Mutating a minibinder against an RlpA-like barrel protein

The starting design was a helical minibinder of 81 residues. Its target was an RlpA-like protein double-psi beta-barrel domain-containing protein from unclassified Candidatus Omnitrophota, and the sequence shown may be one domain of it. All structures and binding effects described here were computed, not measured.

Target sequence: MHEKVDAIFTSEVVKYGAASWYSESDPHINRHTANGEIFDDTAWTCASWEYPFGTFLEVTNIATWESVVCRVNDRGPAKRLGRRIDLTKSAFRQIGDLRKGLIQVRVISLKK

Starting design: QKKKENYELVLKIKAALEKIKSEEEAKEFFAERIKSTDDPDEIPLIFTMRRRYLRYRRSGGDVSFFFERFLRNFKEELKDQ

In silico complex, binder last:
């Protein structure tokens, strides 16, 4: 049975897809995110094409129903990769095994 | 230093929640904390704790054990530094 998110803090649109992680040690990662912040893989932030910068997203691993929230500060993942969202290393380890690389997730935007 | 700041925030929230007796009080605490903080890097942690805390409490779990497990994750992350 899936626990409902409190309506006061959610948008009405739910999206599903694959999530991965990215880190400062990846040679293909820019030092600054798309919104201009210094990339910090210990902060709980994420890359998305589908939400404005500053949006808070609840990302839930659908195999375990563990969740983490991230703030959108970057664009990606690359469309050719077929992923919906990339999380920082620290955020991803809250809901998935870094060694596996990909998890299937539910994404819901939250209001502050 | 973000890992350490996150750990310290968890301890502060833990201290406040130990005084809270009901789910409704906890919801009010988290809502106020989310509205009042000016640091956008705190918000993801606060939302995440809210979700996990309420789920754990609704399952009948002992709140003391919730925080011990949650804090262990941050201690492990700090060791990776």
């Amino acid at each position: 049975m899936h626990e409902k998110v409190d309506a006061i803090f959610t948008s009405e649109v739910v999206k599903y897809g694959a999530a991965s992680w990215y880190s400062e040690s990846d040679p293909h990662i820019n030092r600054h995110t798309a919104n201009g912040e210094i990339f910090d893989d210990t902060a709980w932030t994420c890359a998305s094409w589908e939400y404005p910068f500053g949006t808070f997203l609840e990302v839930t691993n659908i195999a375990t129903w563990e969740s983490v929230v991230c703030r959108v500060n970057d664009r990606g993942p690359a469309k050719r990769l077929g992923r919906r969202i990339d999380l920082t290393k620290s955020a991803f380890r809250q809901i998935g095994d870094l060694r596996k690389g990909l998890i299937q997730v539910r994404v819901i935007s939250l209001k502050k | 230093q973000k890992k350490k700041e996150n750990y310290e925030l968890v301890l502060k929230i833990k201290a406040a929640l130990e005084k809270i007796k009901s789910e409704e009080e906890a919801k009010e605490f988290f809502a106020e904390r989310i509205k009042s903080t000016d640091d956008p890097d705190e918000i993801p942690l606060i939302f995440t704790m809210r979700r996990r805390y309420l789920r754990y409490r609704r399952s009948g779990g002992d709140v003391s054990f919730f925080f011990e497990r949650f804090l262990r994750n941050f201690k492990e992350e700090l060791k990776d530094q």

The binder's third helix lay across the target's strands. Binder residues P44, F47 and T48 covered a hydrophobic patch including target W44, F56 and V69, and T48 also hydrogen-bonded to the V69 backbone. Around this patch, binder D41, R50 and R51 formed salt bridges with target R71, D6 and E58, respectively, while the fourth helix reached target W44, S90 and R93. Each trial was made on the best design so far, called the parent sequence, and was carried forward only if it ranked higher.

1. P40→W + T48→W replaced a loop proline resting on target R71 and the threonine beside target W44 and V69. The result was a large predicted loss. Both tryptophans found contacts, but binder R52 and R55 lost their hydrogen bonds to the target backbone. The bulk may have displaced the helix, though neither mutation was tested alone.

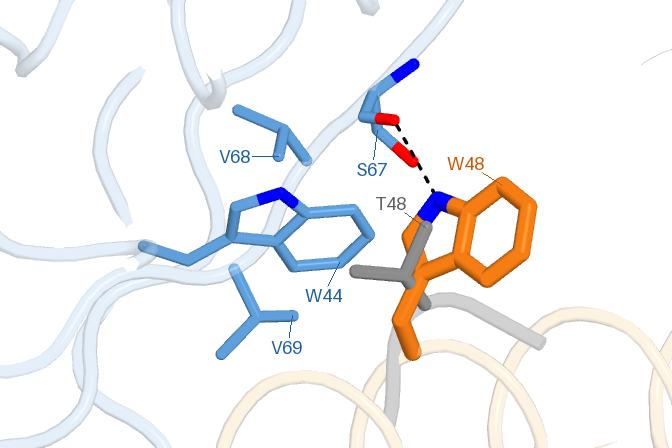
T48→W near target W44, S67, V68 and V69, with the old side chain gray, the new one orange and target residues blue. In every panel, a dashed line is a polar contact in that particular model; the text goes by what most predictions agree on, which may be fewer bonds.

2. P44→A removed a third-helix ring that touched target W44, F56, V69 and C70. Predicted binding was about the same. Alanine still met F56 and V69, suggesting that a small nonpolar residue sufficed.

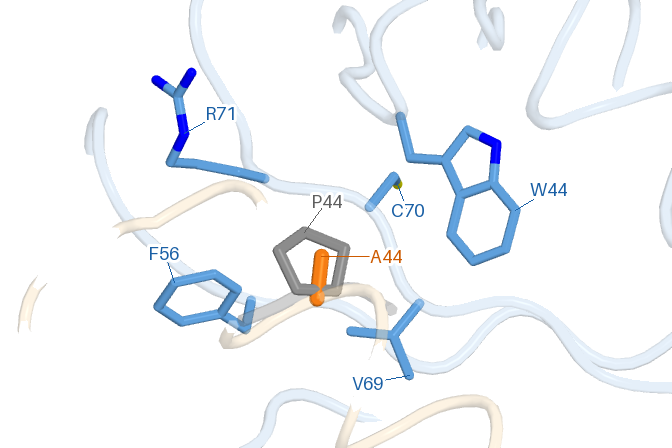
P44→A among target W44, F56, V69 and C70.

3. T48→S took a methyl group from the residue lying against target W44. The design ranked lower. Serine kept that contact and the hydrogen bond to target V69, so the contacts did not explain the loss.

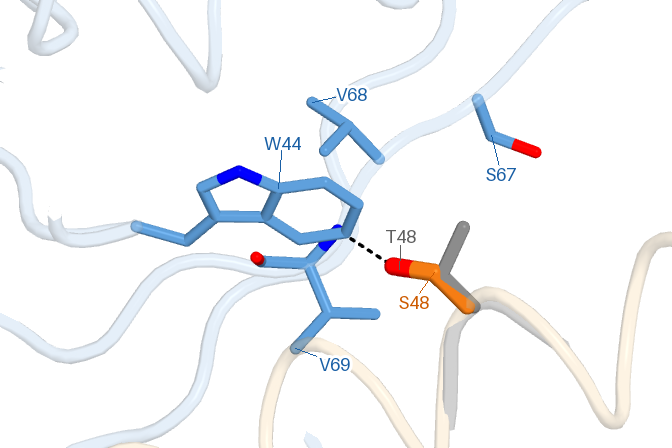
T48→S beside target W44 and V69.

4. R52→T shortened a third-helix arginine that hydrogen-bonded to the backbone of target S67 and Q94. This was predicted to weaken binding. Threonine made no lasting contact, probably because it could not reach those groups.

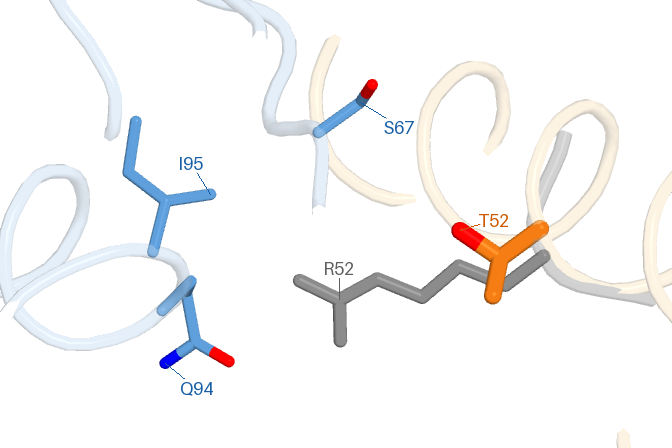
R52→T near target S67, Q94 and I95.

5. F47→M + R51→A changed the ring lying on target F9, F56, V69 and L110, along with the salt-bridge partner of target E58. The ranking hardly moved. Methionine met target F56, V69 and K112, while alanine only grazed E58. Relief of repulsion between binder R51 and target R106 may have offset the lost bridge.

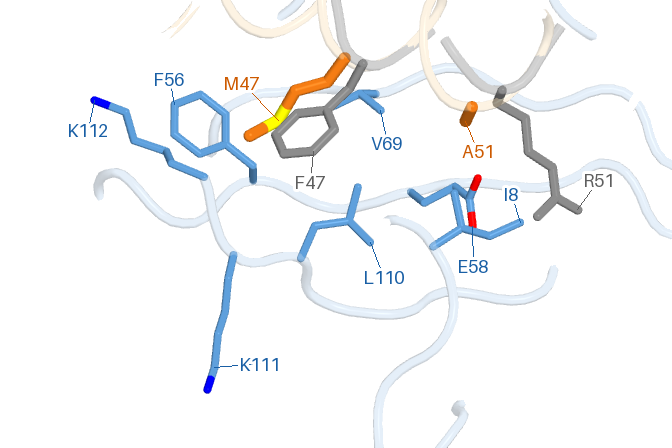
F47→M + R51→A with target F56, E58, V69 and L110.

6. F70→M altered a fourth-helix residue that had no consistent contact with the target. It brought a predicted gain and entered the parent sequence. Methionine reached target W44, and binder N73 gained a hydrogen bond to target Q94. A flexible side chain may have let this helix settle closer.

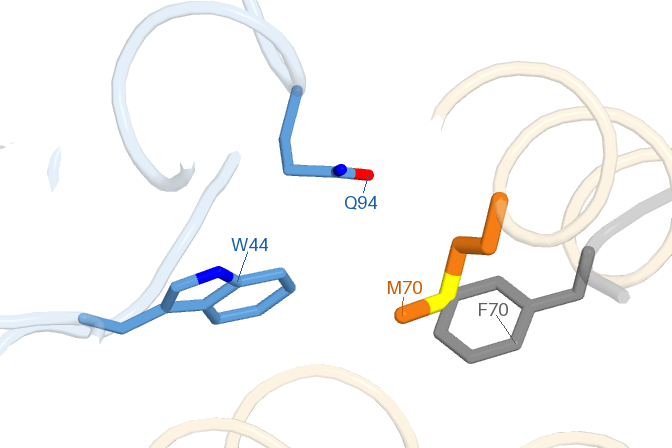
F70→M near target W44 and Q94.

7. E76→N neutralized a fourth-helix glutamate that only brushed target R93. The modelled interaction was essentially unchanged. Asparagine found no stable partner, suggesting that this glutamate had contributed little.

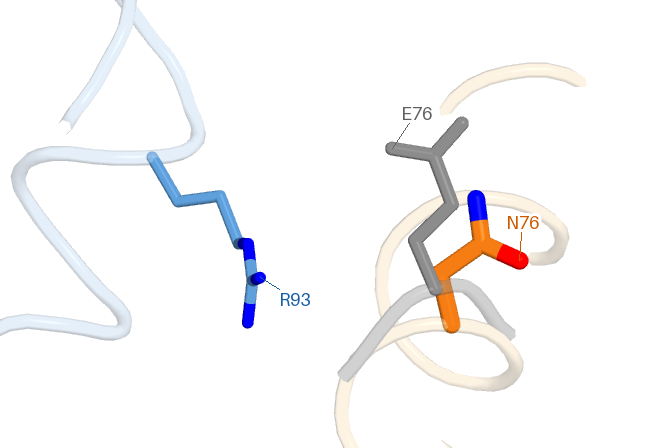
E76→N beside target R93.

8. F47→V shrank the side chain spanning target F9, F56, V69 and L110. The mutation was predicted to impair binding. Valine touched only V69 and was probably too short for a surface that phenylalanine or methionine could cover.

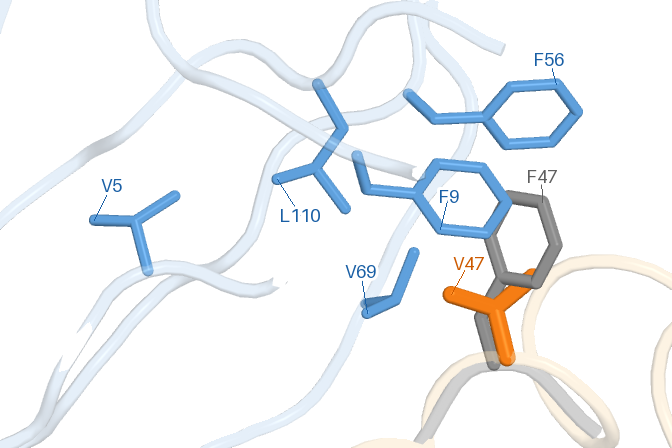
F47→V among target F9, F56, V69 and L110.

9. R55→L + E76→R changed residues in the third and fourth helices that lightly touched target W65 and R93, respectively. The pair ranked far lower. Leucine had no lasting contact, the new arginine sat near target R93, and binder M70 and N73 lost their hold on target W44 and Q94. Charge repulsion may have pushed the fourth helix away, but the mutations' effects could not be separated.

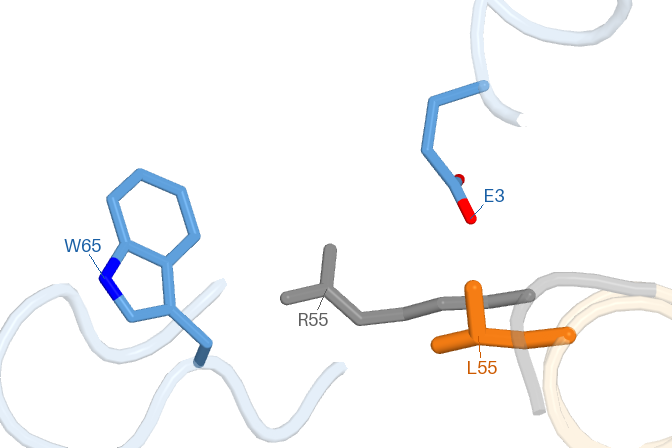
R55→L near target E3 and W65.

10. E77→R reversed the charge of a fourth-helix residue that hydrogen-bonded to target S90 and leaned on R93. The modelled interaction got weaker. Arginine bonded to the R93 backbone but gave up S90, and binder M70 left target W44. Placing positive charge beside R93 was a likely cost.

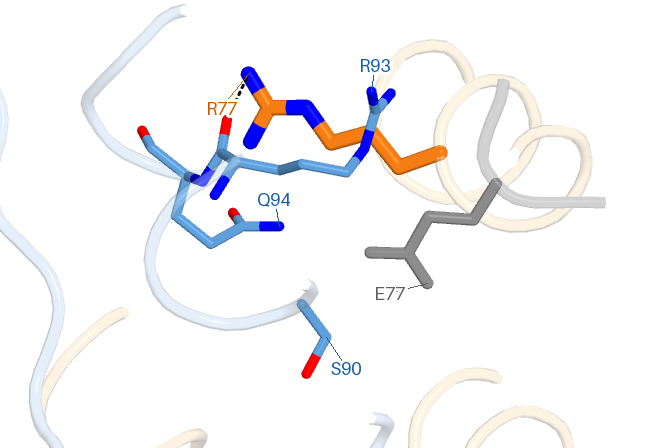
E77→R with target S90, R93 and Q94.

11. T48→G removed the side chain that, in this parent sequence, touched target W44 and V68 and bonded to the V69 backbone. A large predicted loss followed. Glycine scarcely reached V69, presumably leaving a gap, and its flexibility may also have loosened the helix.

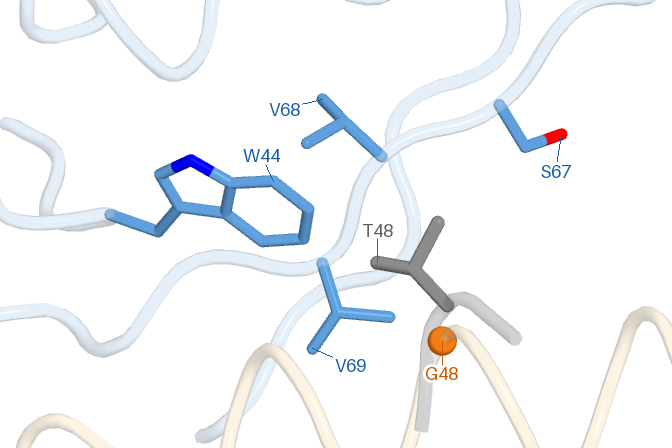
T48→G beside target W44, V68 and V69.

12. T48→S returned, now alongside binder M70, trimming the same threonine at target W44, V68 and V69. It was predicted to weaken binding greatly. Serine touched W44 and V69 but lacked the V68 contact and the hydrogen bond. Threonine's methyl group probably both filled space and oriented its hydroxyl.

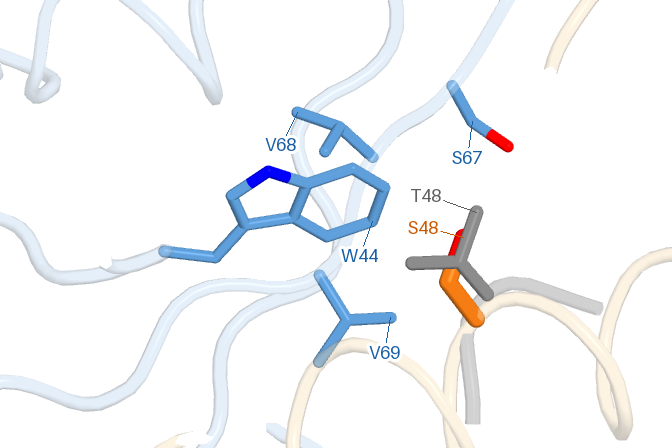
T48→S with target W44, S67, V68 and V69.

13. D41→L + I43→V replaced a loop aspartate, paired with target R71 but also near target D40, and a third-helix isoleucine on target F56. This design ranked lower. Valine kept F56, while leucine rested on target A43. The missing salt bridge was a plausible cause, though not an isolated one.

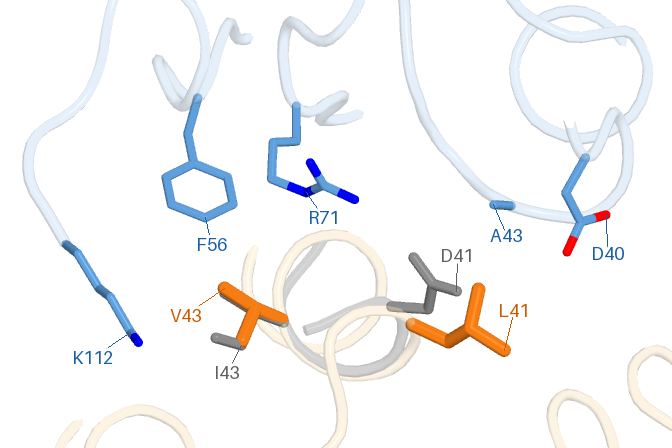
D41→L + I43→V near target D40, A43, F56 and R71.

14. P44→W + R50→M changed the proline on target W44, F56 and V69 and an arginine lying on target F9. The modelled interaction became much weaker. Methionine kept F9, but tryptophan lost F56, the binder shifted, and the bridge from binder D41 to target R71 broke. The large ring may not have fitted where proline and alanine had.

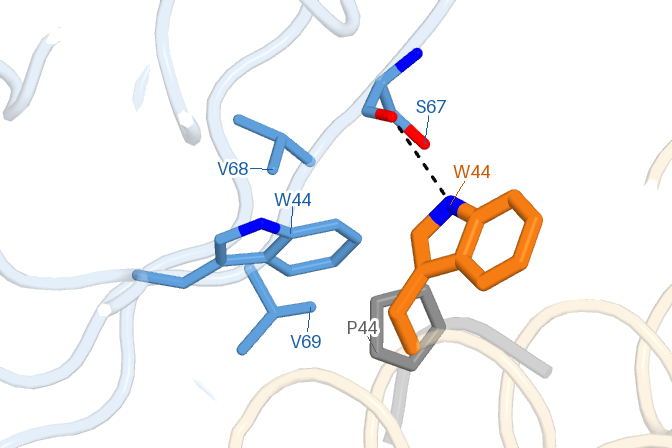
P44→W near target W44 and V69, with the old binder laid onto the new pose.

15. K27→L + D41→H replaced a second-helix lysine that skimmed target D6 and the aspartate bridging to target R71. Together they were predicted to impair binding. Leucine found no partner, and histidine lay against target A43. As in trial 13, losing the charge pair offered a likely explanation.

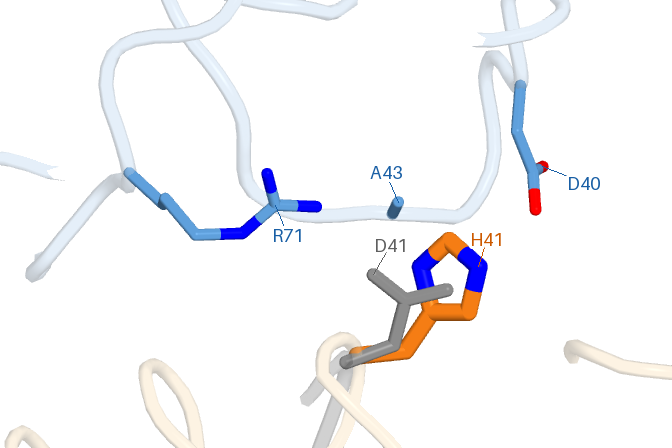
D41→H beside target D40, A43 and R71.

16. R52→N + E77→D shortened the arginine that engaged target E66, S67 and Q94 and the glutamate at target S90 and R93. The combination ranked higher and became the parent sequence. Asparagine kept the S67 backbone hydrogen bond, which threonine had lost in trial 4. Aspartate held S90 and formed a salt bridge with R93, perhaps because its shorter chain placed the charge better. Either mutation, or both, could have produced the gain.

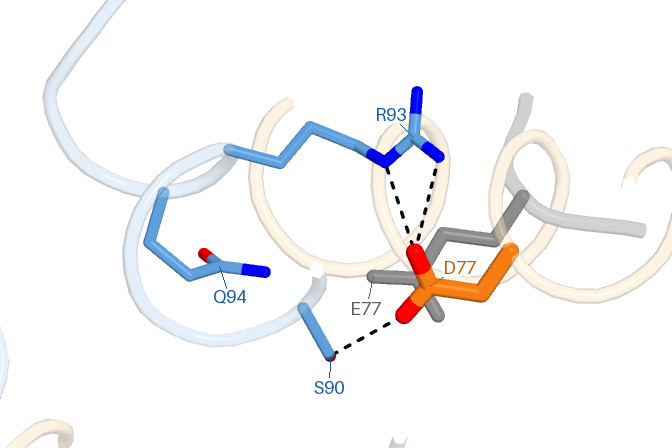
E77→D with target S90, R93 and Q94.

17. N6→K lengthened a first-helix residue in faint contact with target T42. It was predicted to strengthen binding and was carried forward. Lysine hydrogen-bonded to the T42 backbone, probably thanks to its longer reach. Salt bridges also appeared from binder D38 to target K112 and from binder R55 to target E3.

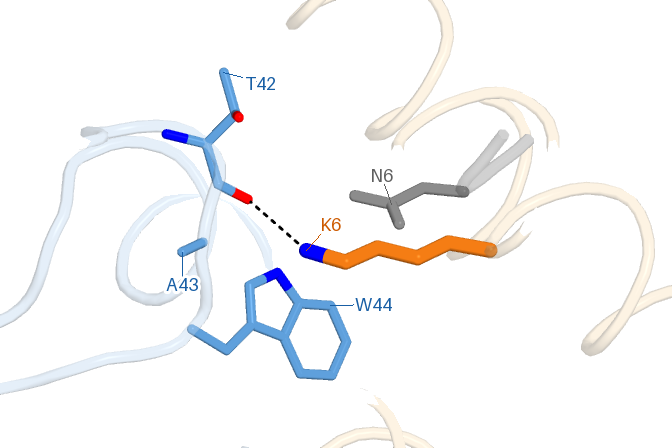
N6→K near target T42, A43 and W44.

18. I34→V + D38→Q trimmed a second-helix residue on target F9 and neutralized the loop aspartate paired with target K112. The outcome was a predicted loss. Neither replacement held a contact, and binder T37 and I43 also let go of K112, suggesting that this edge of the interface had loosened.

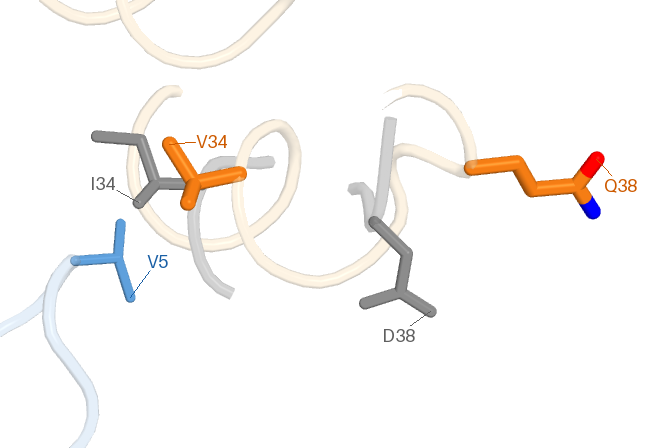
I34→V + D38→Q with target V5, the old binder laid onto the new pose.

19. P44→A was repeated on the current parent sequence, where proline touched target W44, F56, V69 and C70. It again ranked about level, so proline stayed. Alanine retained F56 and V69, which seemed to be enough. Binder D41 and M70 lost their contacts with target R71 and W44 without evident cost, a caution against explaining any outcome by one contact.

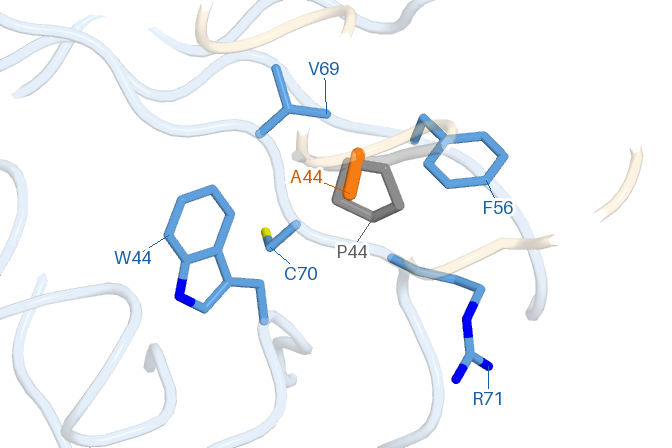
P44→A beside target W44, F56, V69, C70 and R71.

The best design carried N6→K + R52→N + F70→M + E77→D. It ranked far higher than the start, and its interface was predicted with confidence.

Final design: QKKKEKYELVLKIKAALEKIKSEEEAKEFFAERIKSTDDPDEIPLIFTMRRNYLRYRRSGGDVSFFFERMLRNFKEDLKDQ

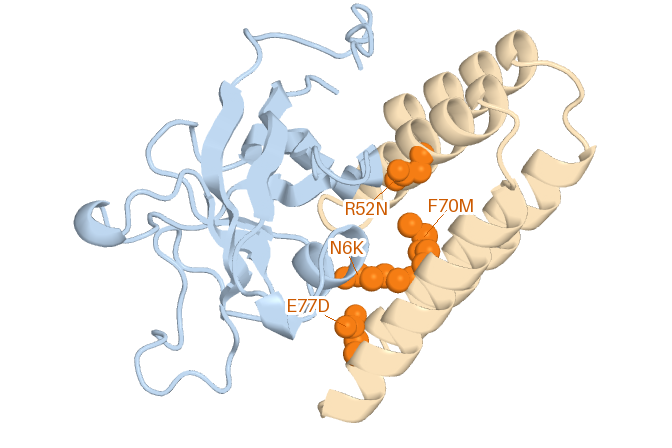
The final complex, with the target pale blue, the binder pale orange and side chains that differ from the start as orange spheres.

Against this target, the predictions favored a helix fitted closely over target W44, F56 and V69. Binder position 48 was best served by threonine, which combined nonpolar packing with a hydrogen bond to the strand backbone. Position 44 suited a small residue, proline or alanine, and position 47 a hydrophobic side chain with more reach than valine. Serine or glycine at 48 ranked lower, and the paired mutations that put tryptophan at 44 or 48 ranked far lower.

Around that core, the predictions favored methionine at binder position 70 beside target W44, lysine at 6 reaching the target T42 backbone, and asparagine at 52 together with aspartate at 77, facing target S67 and R93, respectively. They argued against positive charge near target R93. On the weaker evidence of paired mutations, they also favored keeping binder I34 against target F9, and the acidic binder residues D38 and D41 opposite target K112 and R71.